Substitutions in a nanobody designed against a Fusarium protein

The target is a protein, or possibly one domain of it, encoded on chromosome 2 in the Fusarium sambucinum species complex.

Target sequence: MPYLGMRVRLQQARDAFLSAQKDWNDAKDRLTSLQASLNEKQTLADDISSGRQLKSTPYKAKMLEVEIQGLNRSIAAAERGIIQHRGRMDAAEAIFNQLEGLKILDTMPGM

Starting nanobody (both chains are numbered sequentially): EVQLVESGGGVVQPGGSLRLSCVASRISVSNSLMAWYRQTPGNQRDWLATIFRLGETDYADSVKGRFTVSRDNAKNTVYLQMNSLRPEDTALYYCRDLLNPYWGQGTLVTVSS

Folding the sequences together gives this model.
């Protein structure tokens, strides 16, 4: 029973790591997409302020500022998500490594 | 492949200061989420500080007010300024890109009288 329980606990730690890794990768992909959107909007804003965009209006410029502020908030949220999921990966890896050490000791012949 | 090279560790007396450096390659520190960790023997790595892409910083309670994370984008380098060092700060210190699953070798800080 202790040996079988150890095997189940190792699998649970591995599954937790893989789940956290998927969430971490998904959050990274979201951050990349948000960064691309921000870069596009910031380039347009720079063109407006420098006079390179002749079709802009005060209303369109204001709406662009609102969009940029929203993207910055979404980027901050994605960064906090990355931190959270990285922490979940680290915690699961630590548990797995501890259990791997105990499994080796528990499975030695004559034990 | 991403490489992070920590340096600046050494031996200091209690109350002393050190500045650690982390030089990155294959990534831009200004476009990543950079953090410092430390590890003592037999223990897990502890988070110390994070510098966000827009420059905001956050710290663990155990180092807040004593440690400062910063970066120099032109040198692609992240720093950890450690002041008022204590014997319990003795550890192997790691720089990490939180978008990267790997750990480097770290730089050793020893605080002893």
């Amino acid at each position: 029973m202790p040996y079988l329980g150890m095997r189940v606990r190792l699998q649970q730690a591995r599954d937790a790591f893989l789940s956290a890794q998927k969430d971490w990768n998904d959050a990274k992909d979201r951050l990349t997409s948000l960064q691309a959107s921000l870069n596009e909007k910031q380039t347009l804003a720079d063109d407006i302020s420098s006079g390179r965009q002749l079709k802009s209006t005060p209303y369109k410029a204001k709406m662009l500022e609102v969009e940029i502020q929203g993207l910055n908030r979404s980027i901050a949220a994605a960064e906090r998500g990355i931190i959270q999921h990285r922490g979940r990966m680290d915690a699961a890896e630590a548990i797995f490594n501890q259990l791997e050490g105990l499994k080796i000791l528990d499975t030695m012949p004559g034990m | 492949e991403v490489q992070l090279v920590e340096s600046g560790g050494g031996v200091v007396q209690p109350g002393g200061s050190l500045r650690l450096s982390c030089v990155a390659s294959r990534i831009s520190v200004s476009n990543s989420l950079m953090a410092w960790y430390r590890q003592t023997p037999g223990n897990q790595r502890d988070w110390l500080a994070t510098i966000f892409r827009l420059g905001e910083t956050d710290y663990a309670d155990s180092v807040k007010g004593r440690f400062t994370v910063s970066r120099d984008n032109a040198k692609n380098t992240v720093y950890l300024q450690m002041n008022s060092l204590r014997p319990e700060d003795t550890a192997l210190y790691y720089c990490r890109d939180l978008l990267n699953p790997y750990w480097g070798q770290g730089t050793l800080v020893t605080v002893s009288s």

All structures and binding effects described here are computed, not measured.

With L33→I + L98→R + P101→D in place, the binder is predicted to underperform the starting design by far. Originally, L33 in CDR1 rests on target E79, I82 and I83, while in CDR3 L98 lies against target R86 and P101 against target W24. The mutant has no reliable pose. Arginine may be repelled by R86, but the substitutions cannot be judged separately.

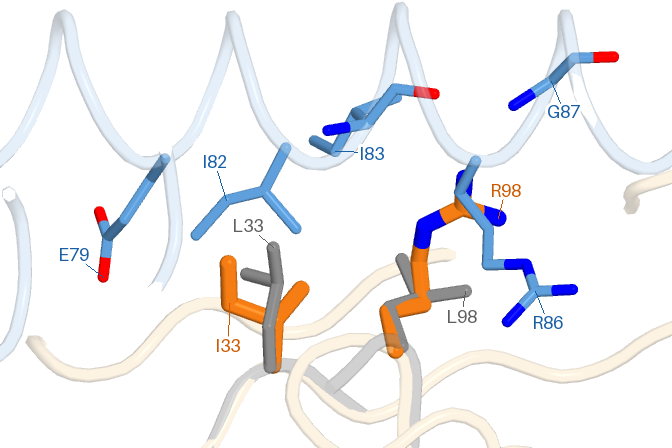
L33→I and L98→R overlaid on the earlier pose near target E79, I82, I83 and R86, with old side chains gray, new ones orange and target residues blue. Each close-up shows one of several predicted models, with close polar atoms joined by dashes; the description keeps to bonds found in a majority of the models.

The predicted outcome for L99→Y, relative to the starting design, is a loss. This CDR3 leucine sits against target K28 and I82, and its backbone hydrogen-bonds to K28. With tyrosine the model finds no dependable placement, suggesting that a larger, rigid ring fits poorly here.

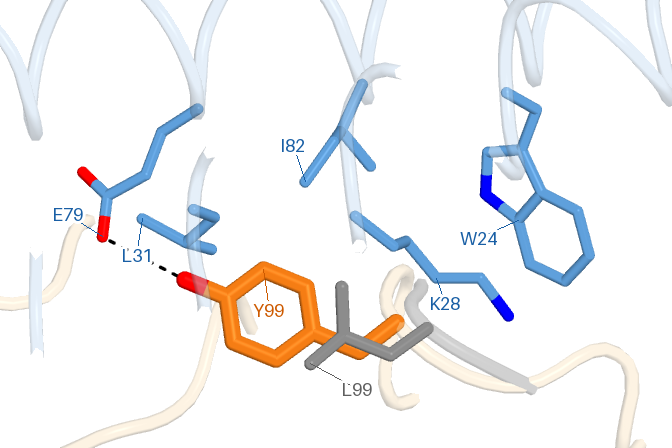
L99→Y with target W24, K28, L31, E79 and I82.

With N31→H + N100→E, the binder is expected to hold the target about as tightly as the starting design does. N31 in CDR1 only grazes target Q35, and histidine makes no lasting contact. Position 100 in CDR3 brushes target W24 and R86 with either side chain, so there seems little to lose. Neither substitution is kept.

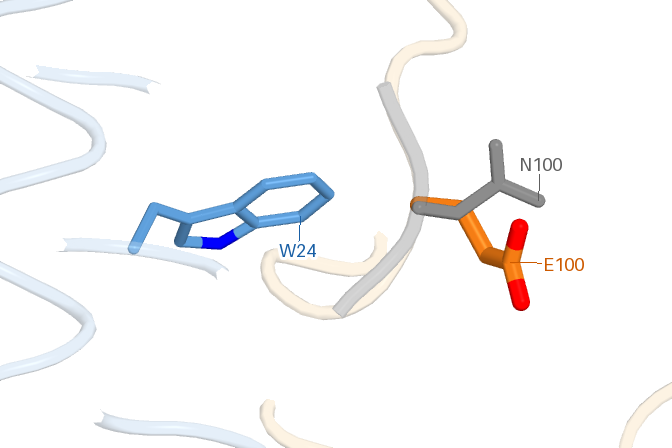
N100→E beside target W24.

The F52→S + L98→H mutant is modelled as a far worse binder than the starting design, and its pose is uncertain. Serine removes the CDR2 ring that covers target E79 and I83, while histidine puts a polar ring where leucine met target R86. Either loss of nonpolar surface could be responsible.

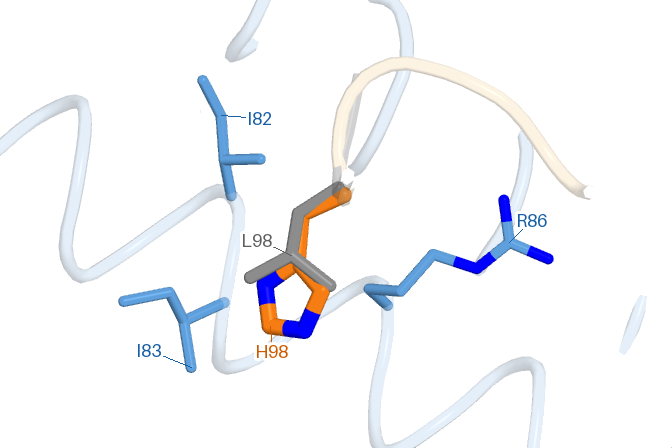
L98→H near target I82, I83 and R86.

Predicted affinity for the L98→F mutant goes up. Phenylalanine retains the backbone hydrogen bond to target W24 and the contact with R86, and also reaches target I83. Its broad, nonpolar face probably covers this part of the helix more fully. This becomes the best design so far.

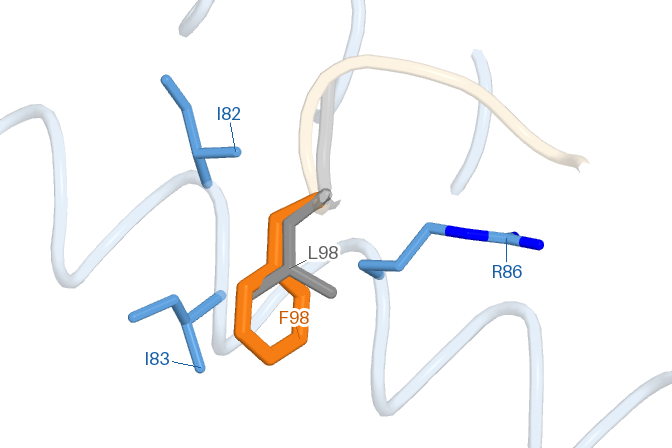
L98→F near target I82, I83 and R86.

Carrying L54→G + E56→V + F98→K, the binder falls far behind the best design so far in the prediction, with no credible pose. In CDR2, glycine removes a light touch on target N72 and valine gives up a salt bridge to target R80. Lysine replaces the ring on target I83 and R86 with a positive charge, a plausible but unisolated cause.

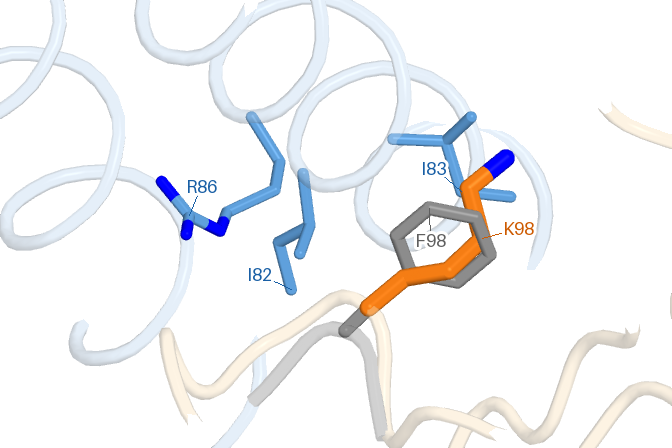
F98→K overlaid on the earlier pose near target I82, I83 and R86.

For L33→E + L99→Y, the computed result is a large loss against the best design so far. The leucines meet target E79 and K28, respectively, and share I82; the mutant cannot be placed reliably. Tyrosine was already unfavorable alone, and a glutamate beside E79 may add repulsion.

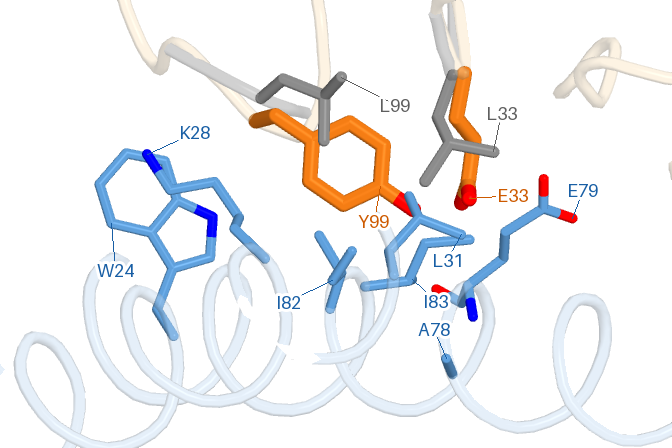
L33→E and L99→Y overlaid on the earlier pose near target W24, K28, E79 and I82.

F52→W + N100→Y is predicted to loosen binding greatly relative to the best design so far. Before the change, F52 lies on target R80 and I83, and N100 skims target W24 and R86. Both side chains grow and the pose becomes uncertain, perhaps through crowding at either site.

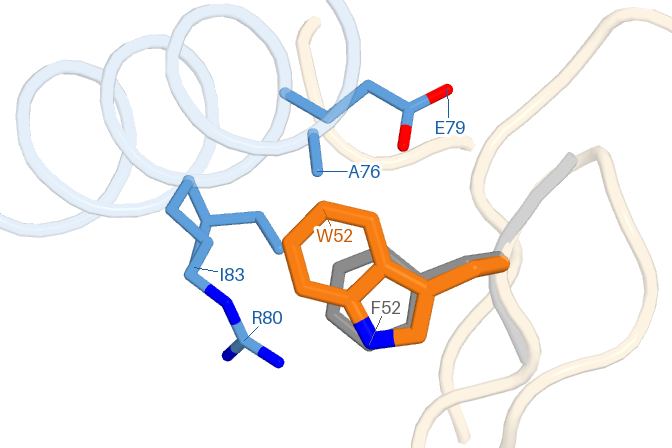
F52→W overlaid on the earlier pose near target A76, E79, R80 and I83.

The R96→Y + L99→W mutant is expected to be a much poorer binder than the best design so far, and it has no well-defined pose. R96 in CDR3 forms a salt bridge with target D90, despite lying near the positive R86, and tyrosine cannot replace that charge pairing. Tryptophan again puts an aromatic ring where leucine fitted against target K28 and I82.

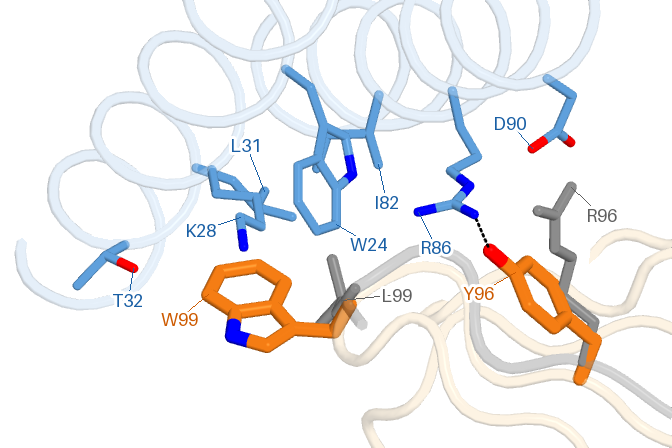
R96→Y and L99→W with target K28, I82, R86 and D90.

Predicted affinity for L33→T + R96→K drops sharply, leaving no trustworthy pose. Threonine brings a hydroxyl to leucine's site on target E79 and I82. Lysine keeps the positive charge but may not reach target D90 as arginine does. Their separate effects are unknown.

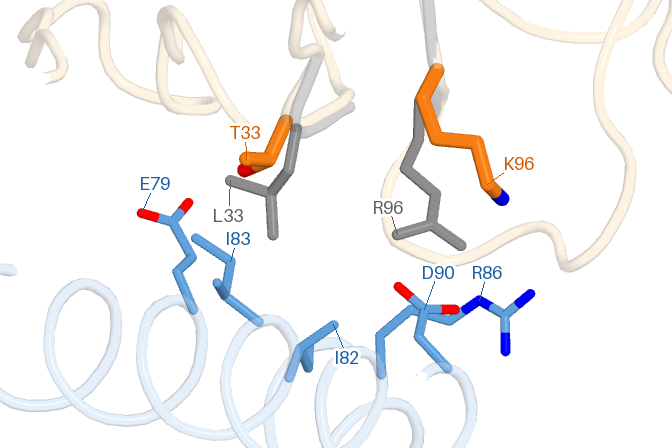
L33→T and R96→K overlaid on the earlier pose near target E79, I82, R86 and D90.

With L33→V + R53→S + P101→D in place, the binder is predicted to outperform the best design so far. Valine keeps the contact with target E79 and trades I82 for I83. In CDR2, R53 lay on target Q35 and formed a salt bridge with E79; serine instead hydrogen-bonds to E79 through both backbone and side chain. Aspartate forms a salt bridge with target R86, replacing proline's backbone hydrogen bond.

Elsewhere, binder N31 gains a backbone hydrogen bond to target Q35, and binder L54 settles onto target N72 and I75. Smaller side chains may let the loops sit closer, though no substitution can be credited alone. All three are carried forward.

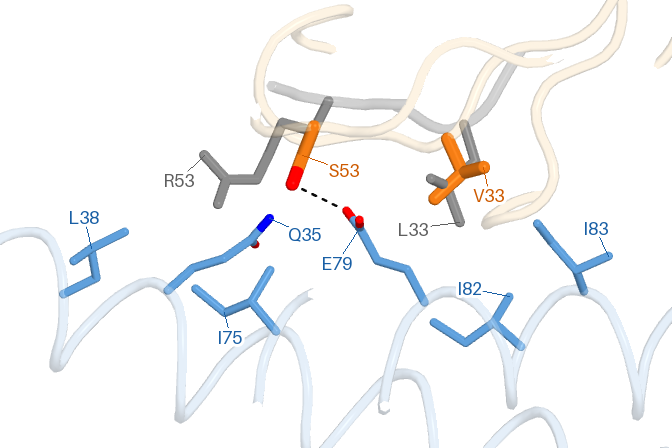
L33→V and R53→S with target Q35, E79, I82 and I83.

The modelled outcome for S53→R + F98→M is a loss against the best design so far. Arginine regains its salt bridge to target E79 and reaches N72 and I75, while methionine stays on target I83 and R86 without the backbone bond to W24. Binder N31 loses its bond to target Q35, and binder F52 leaves target E79 and I83. Gains at one residue thus seem outweighed by losses at others.

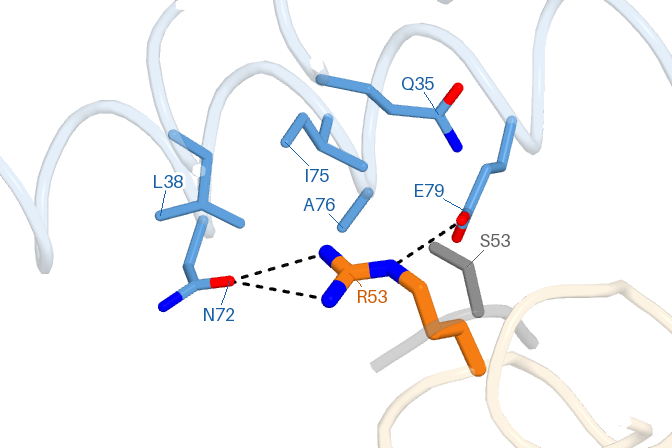
S53→R with target Q35, N72, I75 and E79.

With N31→L + D101→T, the binder is expected to bind more tightly than the best design so far. Leucine preserves the backbone bond to target Q35 and adds side-chain packing there. Threonine gives up the salt bridge but touches both target W24 and R86. Together, the added packing appears to compensate for the lost charge pair, and both substitutions are retained.

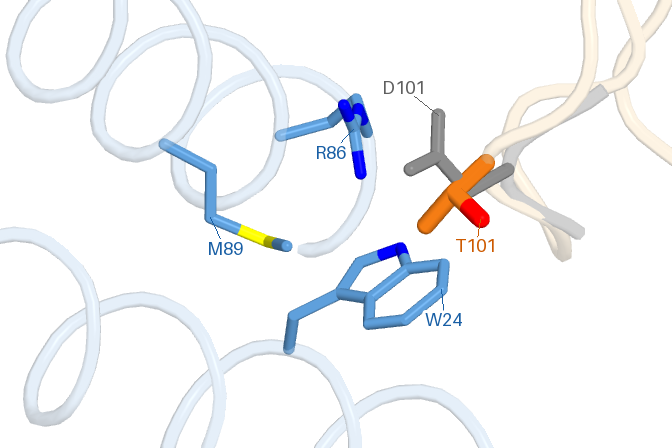
D101→T with target W24, R86 and M89.

The F52→L mutant is modelled as about as good a binder as the best design so far. Leucine stays on target E79 and exchanges I83 for A76, suggesting that a sizeable nonpolar side chain suffices without an aromatic ring. F52 is kept.

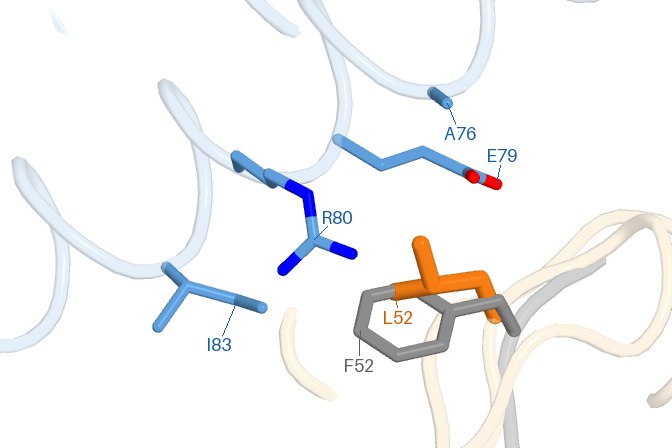
F52→L with target A76, E79, R80 and I83.

Predicted affinity for L54→D goes down. Leucine lies against target N72 and I75, whereas aspartate makes no persistent contact. A short, charged side chain is probably a poor partner for the nonpolar I75.

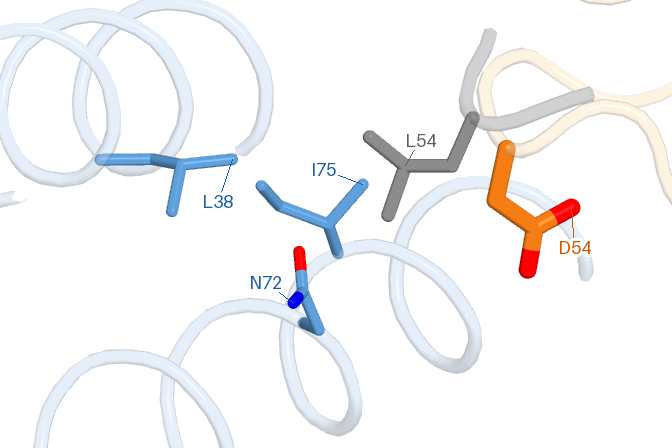
L54→D near target L38, N72 and I75.

With V33→A, the binder is predicted to trail the best design so far by a wide margin. Valine contacts target E79 and I83, and with alanine no convincing pose remains. Its methyl branches presumably fill space that alanine leaves empty.

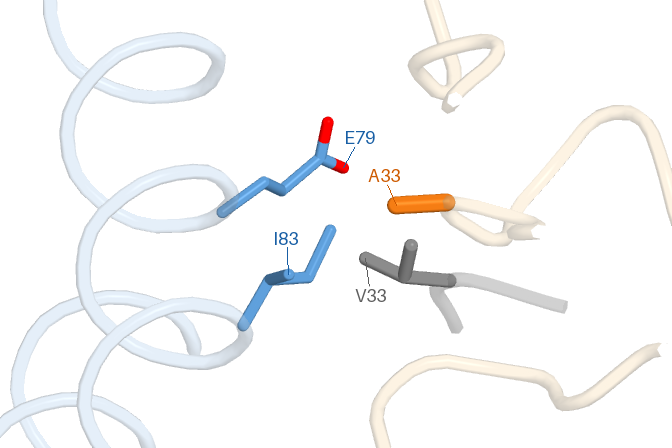
V33→A with target E79 and I83.

The best design overall carries N31→L + L33→V + R53→S + L98→F + P101→T. It is predicted to bind far better than the starting design, with a confidently modelled interface.

Final sequence: EVQLVESGGGVVQPGGSLRLSCVASRISVSLSVMAWYRQTPGNQRDWLATIFSLGETDYADSVKGRFTVSRDNAKNTVYLQMNSLRPEDTALYYCRDFLNTYWGQGTLVTVSS

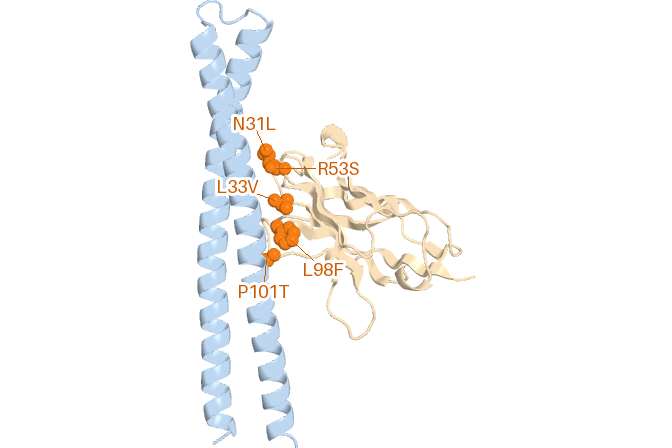
The final complex, with the target pale blue, the binder pale orange and side chains that differ from the start shown as orange spheres.

The predictions favor nonpolar coverage of the target helix bearing I75, E79, I82, I83 and R86. On the binder, this means valine at 33, phenylalanine or leucine at 52, leucine at 54, phenylalanine at 98 and leucine at 99, which also reaches target K28 and L31. The polar anchors are binder S53 on target E79, binder R96 on target D90, and backbone bonds from binder positions 31, 98 and 99 to target Q35, W24 and K28. Binder L31 and T101 add packing and are favored as a pair.

Single substitutions argue against alanine at binder position 33, aspartate at 54 and tyrosine at 99. With less certainty, because they appear only in combinations, the predictions also disfavor polar or charged side chains at 33 and 98, serine or tryptophan at 52, tryptophan at 99, and replacement of R96.